Substitutions in an antibody Fv modelled against ferrous iron transport protein A

The target, bacterial ferrous iron transport protein A, has the sequence MAESCKLSEVPVGRTCKVKELKVKELLKQRILDLGMVPNTEVYVLRRSPWGDPTAYLIRDTCIALRKEEGDKIIVTMN

The starting antibody Fv has the heavy-chain and light-chain sequences VH: QVQLQESGPGLVAPSQSLSITCTVSGFSLTDVIVNWVRQPPGKGLEWLGMIFENGIEVYNSALKSRLSISKDNSKSQVFLKMNSLHTDDTARYYCARTEYLPMDYWGQGTTLTVSS VL: DIVLTQSPASLSASVGETVTITCRASGNVDIYLAWYQQKQGKSPQLLVYSTSNLADGVPSRFSGSGSGTQYSLKINSLQPEDFGSYYCQHDYWTPTTFGGGTKLEIK

The site centres on the target's strand residues Thr61 to Leu65, flanked by Asp60 and Arg66. It also takes in the helical Arg30, Leu34 and Glu69, the strand residues Tyr43, Leu45 and Arg46, and the loop from Ser48 to Pro53. Residues are numbered sequentially along each chain, without an antibody numbering scheme. All structures and binding outcomes here are computed predictions, and none comes from an experiment. Each round modifies the running best and is compared with it.

Round 1 changes light-chain Tyr32 to Phe in CDR-L1. Predicted affinity improves over the starting design. The tyrosine packs against target Pro53, and the phenylalanine keeps that contact while also reaching Ala64. Nearby, light-chain Ile31 gains contact with target Arg66, and light-chain Tyr92 with target Ile63. Removing the hydroxyl probably lets the ring settle more easily against the nonpolar proline and alanine. The substitution is carried forward.

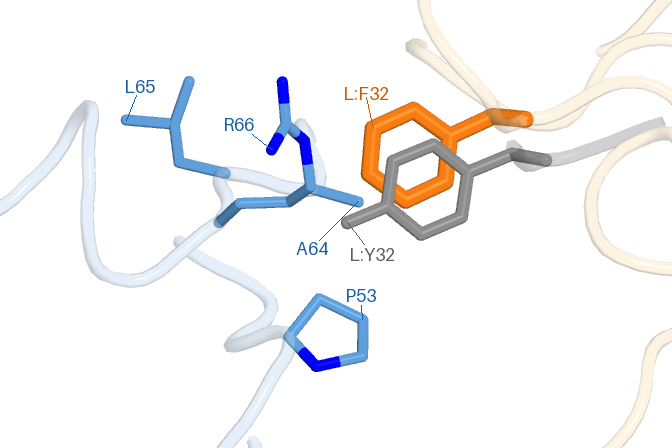
Light-chain Tyr32 to Phe is shown with target Pro53, Ala64, Leu65 and Arg66, with the old side chain gray, the new one orange and target residues blue, as in all close-ups. Throughout, dashed lines are the polar contacts of just the one model drawn; the text goes by what most predictions agree on, which may be fewer bonds.

Round 2 returns light-chain Phe32 to Tyr and changes light-chain Thr94 to Ile in CDR-L3. This variant is predicted to bind far worse, and it cannot be placed reliably on the target. In the running best, Thr94 packs against target Cys62, pairs with it backbone to backbone, and also hydrogen-bonds to its backbone through the side-chain hydroxyl. Isoleucine has no hydroxyl and is bulkier. Because the starting design accommodates Tyr32, position 94 is the likelier cause, although the pair does not isolate it. Neither change is kept.

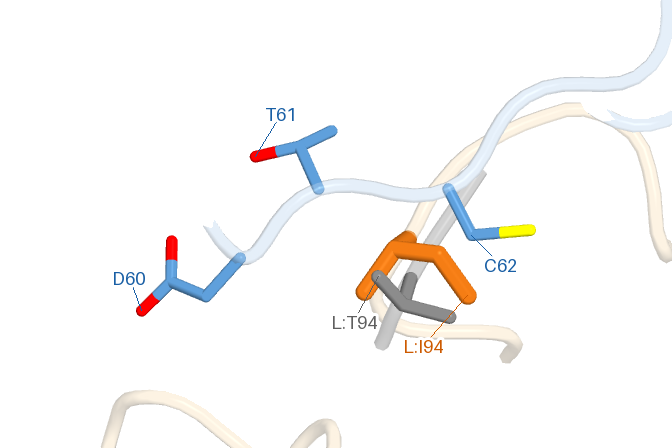
Light-chain Thr94 to Ile is shown with target Asp60, Thr61 and Cys62.

Round 3 changes light-chain Tyr92 to Leu and Thr94 to Val, both in CDR-L3. The combination is classed as lowering predicted affinity. Tyr92 lies against target Arg30, Ile63 and Ala64 and shares a backbone hydrogen bond with Ala64, whereas the leucine here meets only Pro53. Valine, which has the shape of threonine without its hydroxyl, packs on target Cys62 and Ile63 but loses the hydrogen bonds to Cys62. Heavy-chain Met50 also leaves target Cys62. The loop appears to have slipped along the target strand, and either substitution could be responsible. Both are dropped.

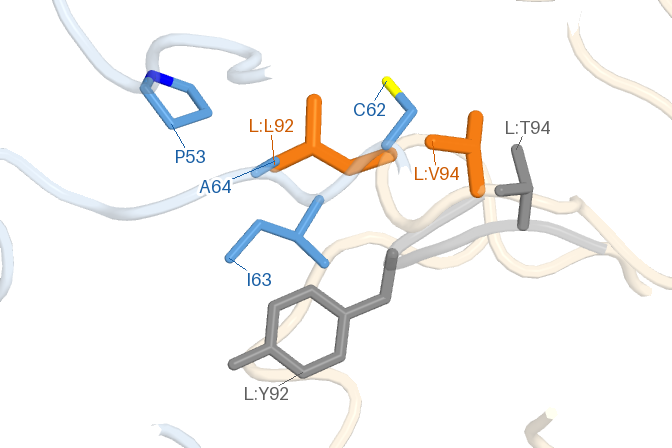
Light-chain Tyr92 to Leu and Thr94 to Val are shown with target Pro53, Cys62, Ile63 and Ala64, with the old binder laid onto the new pose.

Round 4 changes light-chain Trp93 to Ile in CDR-L3. For this variant, the modelled interface binds better. The tryptophan rests on target Leu34 and Ile63, and the isoleucine retains both while adding Thr61. Light-chain Asp30 gains packing against target Arg66, although light-chain Tyr92 gives up its packing on Ala64. A compact, branched side chain seems to fit between the helix and the strand better than a broad indole ring. Ile93 joins the running best.

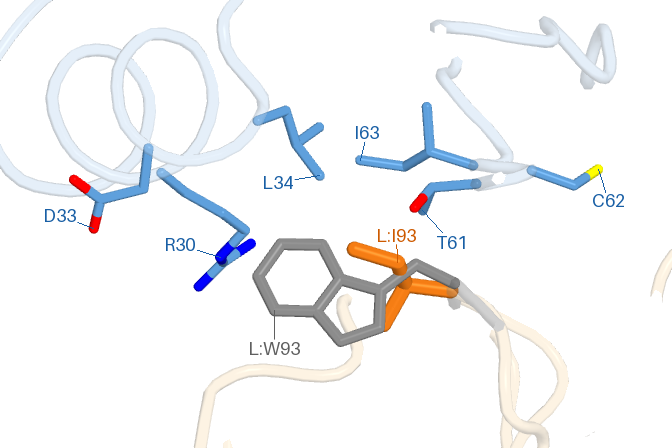
Light-chain Trp93 to Ile is shown with target Arg30, Asp33, Leu34, Thr61, Cys62 and Ile63.

Round 5 changes heavy-chain Thr98 to Ile in CDR-H3. Predicted affinity stays at about the level of the running best. The threonine only grazes target Arg46, while the isoleucine variant forms a backbone hydrogen bond to it. The new side chain finds no packing partner on the target, which may explain why the added bond brings no clear benefit. Thr98 is retained.

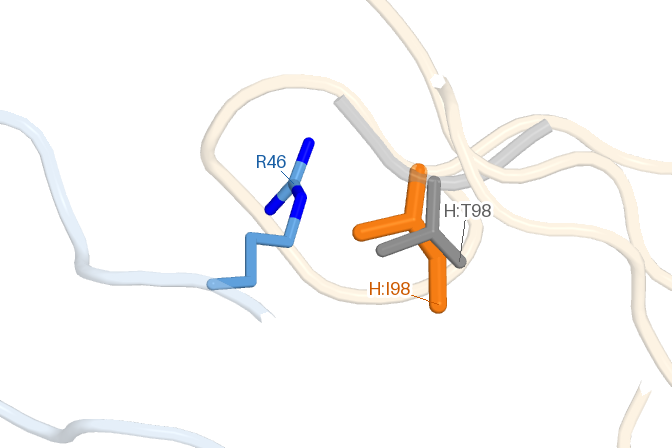
Heavy-chain Thr98 to Ile is shown with target Arg46.

Round 6 changes light-chain Thr94 to Phe. The variant is expected to bind the target far worse. No dependable arrangement of the complex emerges, so there are no new contacts to set against the threonine's packing and hydrogen bonds at target Cys62. A plausible reading is that the ring is too large for a position so close to the target backbone and cannot replace the hydroxyl. The substitution is discarded.

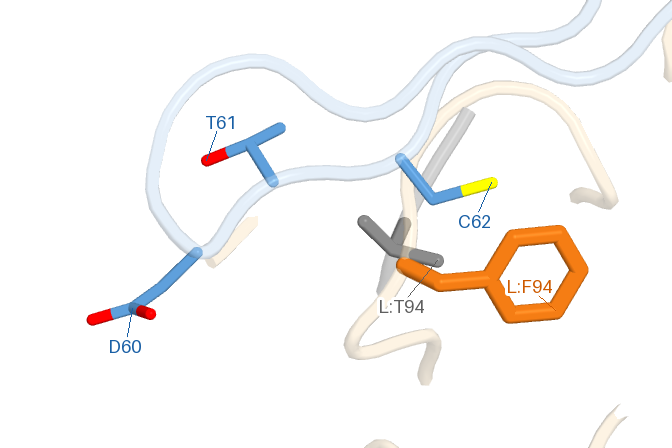
Light-chain Thr94 to Phe is shown with target Asp60, Thr61 and Cys62.

Round 7 changes light-chain Thr94 to Lys. This substitution is classed as strongly lowering predicted affinity. Lysine preserves the backbone pairing and packing with target Cys62, but the side-chain hydrogen bond disappears, and no salt bridge forms with the nearby target Asp60. Heavy-chain Met50 loses target Cys62 and heavy-chain Ile56 loses Tyr43 and Leu45, although heavy-chain Glu53 gains packing on Arg46. Backbone pairing alone seems insufficient, and the long side chain may also disturb the neighbouring heavy-chain contacts. Thr94 stays.

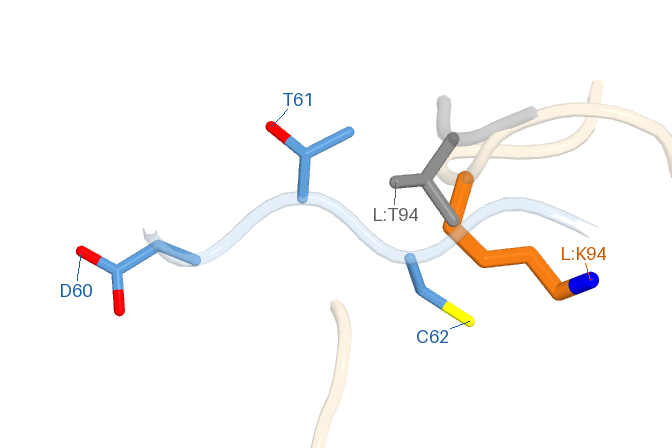
Light-chain Thr94 to Lys is shown with target Asp60, Thr61 and Cys62.

Round 8 combines heavy-chain Pro102 to Gly in CDR-H3 with light-chain Tyr92 to Leu. The resulting interface is predicted to bind better. Leu92 gives up the tyrosine's hydrogen bond to target Arg30 and its packing on Ile63, but it reaches the nonpolar Leu34 and, unlike in round 3, keeps the backbone bond with Ala64. Neither proline nor glycine at heavy-chain position 102 contacts the target steadily. However, heavy-chain Leu101 now packs on target Pro53, heavy-chain Val58 on Cys62, and heavy-chain Glu53 on Arg46. Glycine may free CDR-H3 to adjust, but the gain cannot be assigned to either substitution alone. Both are carried forward.

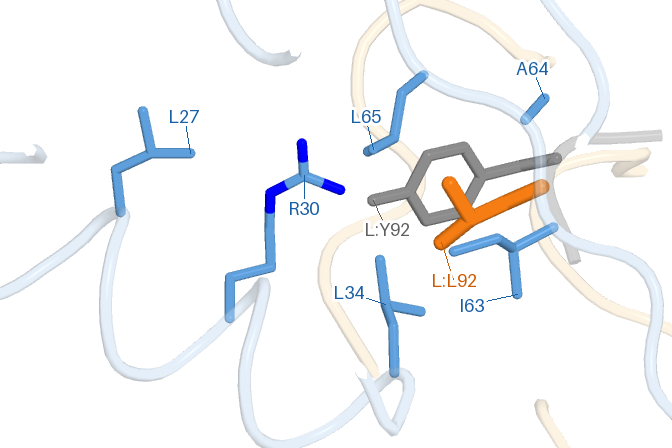
Light-chain Tyr92 to Leu is shown with target Leu27, Arg30, Leu34, Ile63, Ala64 and Leu65.

Round 9 changes light-chain Ile93 to Phe. Predicted affinity falls relative to the running best. The phenylalanine still meets target Leu34 and Ile63 but trades Thr61 for Arg30. Light-chain Leu92 loses target Leu34, and light-chain Asn28 loses Arg30. Like the earlier tryptophan, this aromatic ring misses Thr61, and it may crowd its neighbours away from the helix. Ile93 is retained.

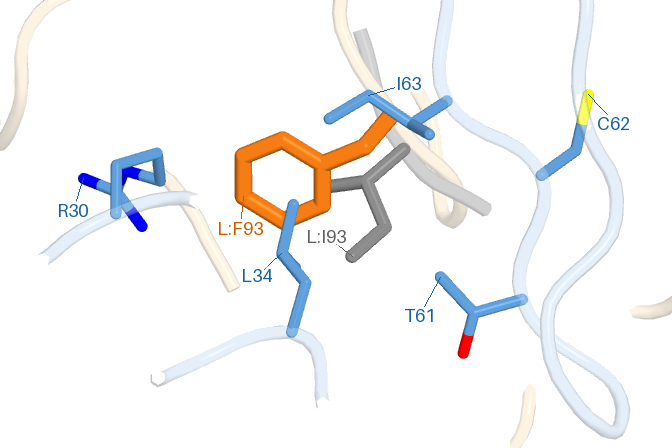
Light-chain Ile93 to Phe is shown with target Arg30, Leu34, Thr61, Cys62 and Ile63.

Round 10 changes heavy-chain Ile33 to Met in CDR-H1 and light-chain Phe32 to Leu. The variant is predicted to bind much worse. Methionine packs on target Arg46 just as isoleucine does. Phe32, by contrast, now spans target Pro53, Ala64 and Leu65, and leucine reaches only Ala64. Light-chain Ile31 also loses target Arg66, and heavy-chain Met50 loses Cys62. The contacts point toward the missing ring, though a contribution from the methionine cannot be excluded. Neither change is kept.

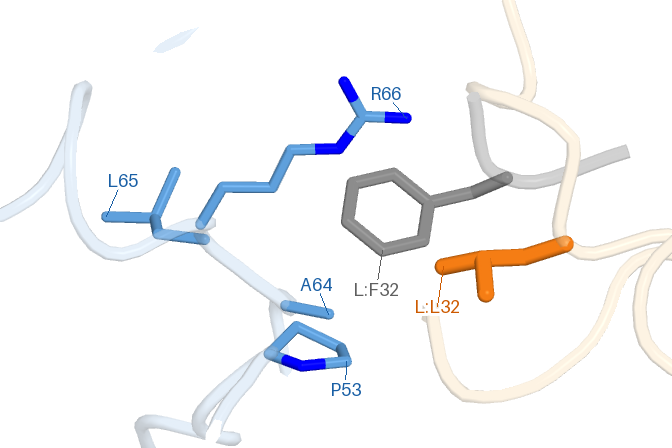
Light-chain Phe32 to Leu is shown with target Pro53, Ala64, Leu65 and Arg66.

Round 11 changes heavy-chain Ile56 to Trp in CDR-H2 and light-chain Thr94 to Tyr. The pair is classed as severely lowering predicted affinity, and the modelled complex is too uncertain to interpret. In the running best, Ile56 covers target Tyr43 and Leu45, while Thr94 holds Cys62. Both replacements add considerable bulk. Given the result for phenylalanine at position 94, the tyrosine could account for the loss, so little can be concluded about Trp56. Both are dropped.

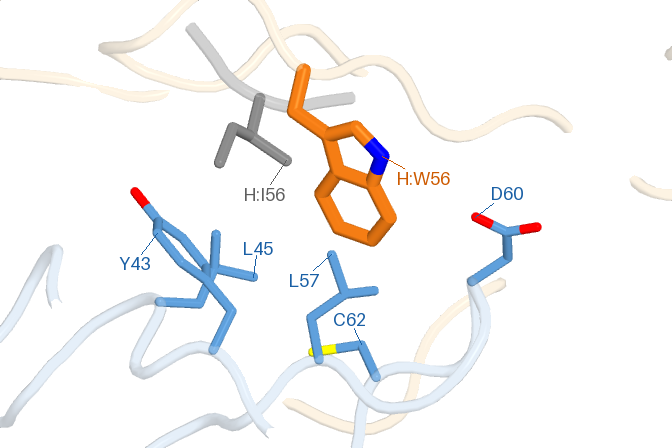
Heavy-chain Ile56 to Trp is shown with target Tyr43, Leu45, Leu57, Asp60 and Cys62.

Round 12 changes heavy-chain Glu99 to Leu in CDR-H3. For this variant, computed binding is essentially unchanged. Both residues make the backbone hydrogen bond to target Arg46, and leucine adds packing on Pro49. The glutamate forms no salt bridge with Arg46, which may be why its charge is dispensable. The extra packing yields no evident advantage, and Glu99 remains.

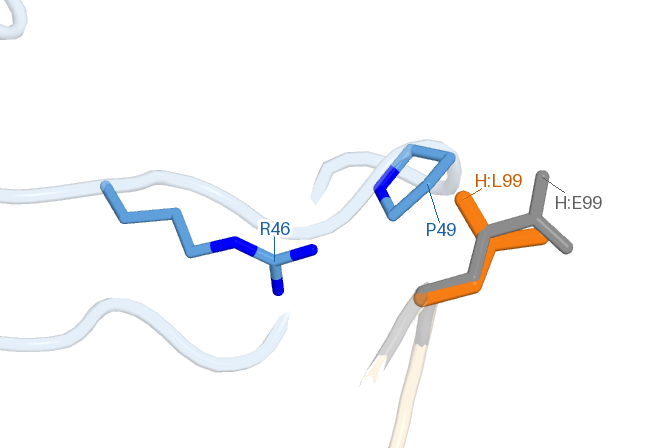
Heavy-chain Glu99 to Leu is shown with target Arg46 and Pro49.

Round 13 returns both light-chain Phe32 and light-chain Leu92 to Tyr. Predicted affinity is diminished against the running best. Tyr32 keeps target Pro53 and Ala64 but loses Leu65, and light-chain Ile31 leaves target Arg66. Tyr92 maintains the backbone bond with target Ala64, hydrogen-bonds to Arg30 and packs on Arg30 and Ile63, but misses Leu34. The recovered polar contact apparently does not offset the lost nonpolar ones. The result agrees with round 1 without isolating position 92, and neither reversion is kept.

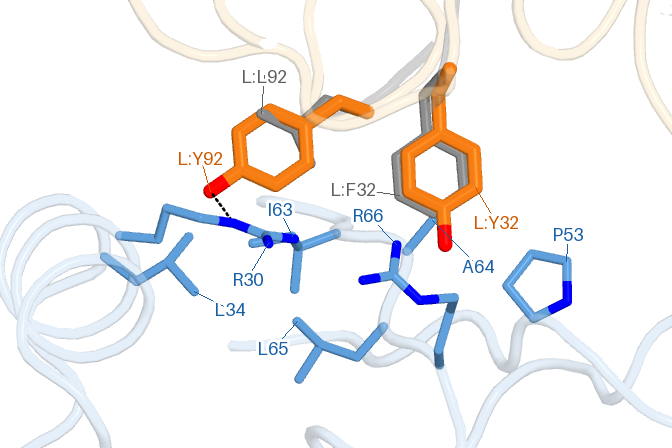
Light-chain Leu92 to Tyr and Phe32 to Tyr are shown with target Arg30, Leu34, Pro53, Ile63, Ala64, Leu65 and Arg66.

Round 14 changes light-chain Asp30 to Thr in CDR-L1. This variant is expected to bind the target worse. The aspartate forms a salt bridge with target Arg66 while sitting near the similarly charged Glu69, and threonine hardly reaches either. Light-chain Asn28 also loses target Arg30, and light-chain Leu92 loses Leu34. The salt bridge seems to be worth more than relief from the repulsion. Asp30 stays.

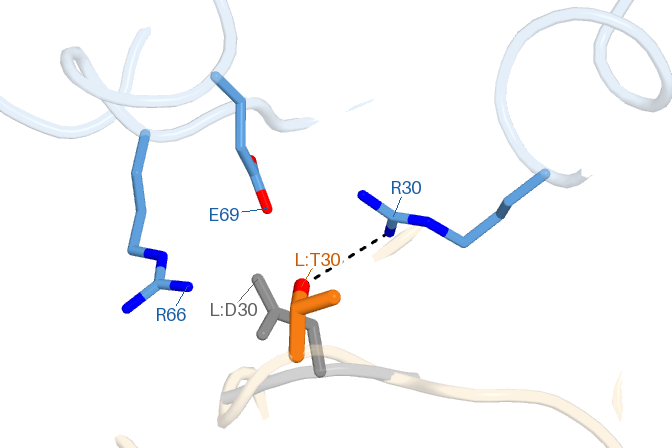
Light-chain Asp30 to Thr is shown with target Arg30, Arg66 and Glu69.

Round 15 changes light-chain Leu92 to Tyr and Ile93 to Leu. The combination is classed as lowering predicted affinity. Tyr92 keeps the backbone bond with target Ala64 but exchanges Leu34 for Arg30 and Ile63. Leu93 also lies against target Arg30 and Ile63, giving up Leu34 and Thr61. Heavy-chain Val58 loses target Cys62, and light-chain Asn28 loses Arg30. With neither position covering Leu34, the loss of that hydrophobic patch is a likely explanation, though the separate effects are unresolved. Both changes are discarded.

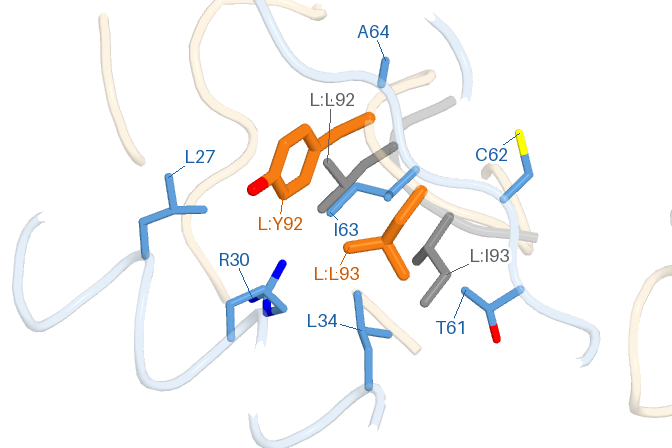
Light-chain Leu92 to Tyr and Ile93 to Leu are shown with target Leu27, Arg30, Leu34, Thr61, Cys62, Ile63 and Ala64.

Round 16 changes heavy-chain Asn54 to Arg in CDR-H2. The modelled interface binds about as well as before. The asparagine hydrogen-bonds to target Tyr43, whereas the longer arginine packs against Val12 instead. At this edge of the site, the contacts may offset each other or simply contribute little. Asn54 is retained.

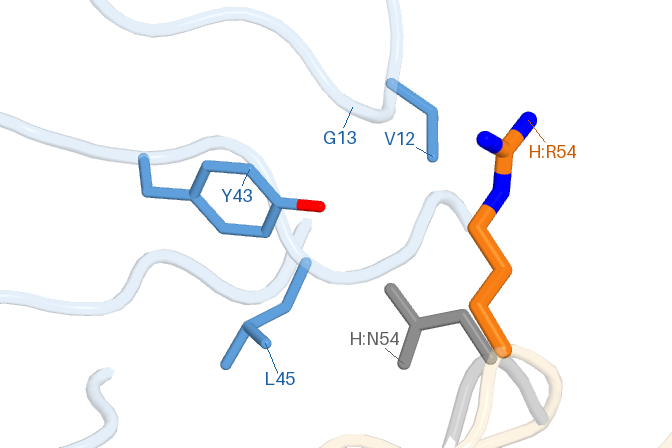
Heavy-chain Asn54 to Arg is shown with target Val12, Gly13, Tyr43 and Leu45.

Round 17 changes heavy-chain Tyr100 to Phe in CDR-H3 and light-chain Asp30 to Gln. Predicted affinity declines from the running best. Tyr100 lies along target Ser48, Pro49 and Trp50, while phenylalanine touches only Pro49. Gln30 replaces the repulsion from target Glu69 with a hydrogen bond but forfeits the salt bridge to Arg66. Heavy-chain Glu53 also loses its packing on target Arg46. The missing salt bridge echoes round 14, although reduced coverage of the target loop may matter too. Neither change is kept.

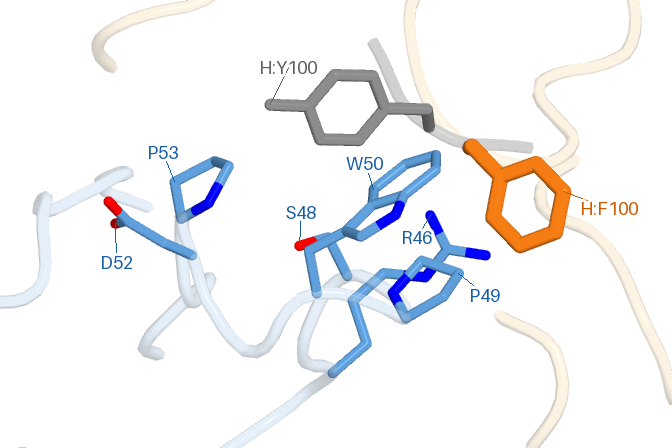
Heavy-chain Tyr100 to Phe is shown with target Arg46, Ser48, Pro49, Trp50, Asp52 and Pro53.

Round 18 changes heavy-chain Ile33 to Val. The variant is predicted to bind about the same. Both branched side chains pack on target Arg46, suggesting that the additional carbon of isoleucine contributes little. Ile33 remains.

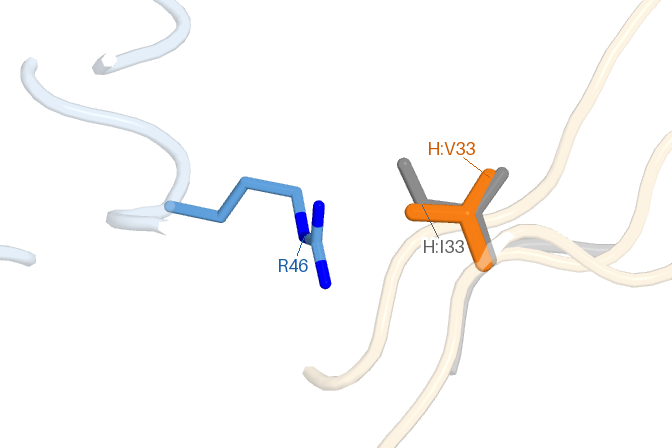
Heavy-chain Ile33 to Val is shown with target Arg46.

The best design overall is the one from round 8, carrying light-chain Tyr32 to Phe, Tyr92 to Leu and Trp93 to Ile, together with heavy-chain Pro102 to Gly. It is predicted to bind far better than the starting design, with moderate confidence in the modelled interface.

Its sequences are VH: QVQLQESGPGLVAPSQSLSITCTVSGFSLTDVIVNWVRQPPGKGLEWLGMIFENGIEVYNSALKSRLSISKDNSKSQVFLKMNSLHTDDTARYYCARTEYLGMDYWGQGTTLTVSS VL: DIVLTQSPASLSASVGETVTITCRASGNVDIFLAWYQQKQGKSPQLLVYSTSNLADGVPSRFSGSGSGTQYSLKINSLQPEDFGSYYCQHDLITPTTFGGGTKLEIK

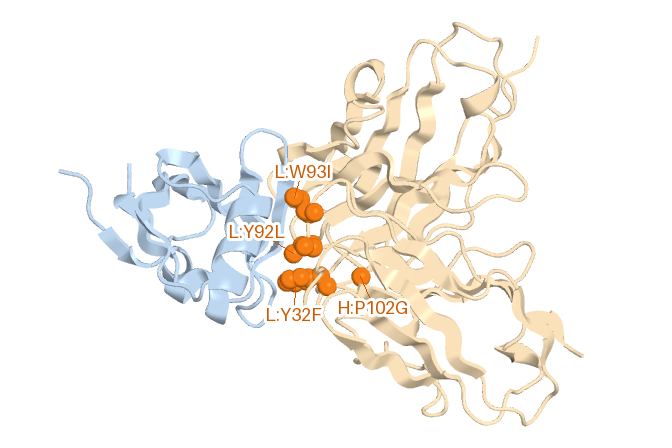
The whole final complex is shown with the target pale blue, the binder pale orange and the side chains that differ from the start as orange spheres.

The predictions favor a binder that lays CDR-L3 along the target strand, pairing backbones with Cys62 and Ala64. Light-chain position 94 appears the most demanding and favors threonine, which is small and offers a hydroxyl to the backbone of target Cys62. Every variant with another residue there fares worse, most of them far worse. Light-chain position 93 favors isoleucine over aromatic rings, covering target Leu34, Thr61 and Ile63. Light-chain Leu92 adds to the coverage of Leu34, although it is tested only in combinations, as is heavy-chain Gly102. In CDR-L1, the predictions favor phenylalanine at position 32 against target Pro53, Ala64 and Leu65, and aspartate at position 30 opposite Arg66.

On the heavy chain, the favored design keeps the Glu53 salt bridge to target Arg46, the Lys64 salt bridge to Asp60, nonpolar packing on Tyr43, Leu45 and Cys62, and Tyr100 along the Pro49 loop, though none of these is tested alone. Heavy-chain positions 33, 54, 98 and 99 tolerate the single substitutions tried, without clear gain. The changes the predictions most consistently disfavor are replacing light-chain Thr94, placing an aromatic ring at light-chain position 93, adding a hydroxyl to or removing the ring of light-chain Phe32, and neutralizing light-chain Asp30.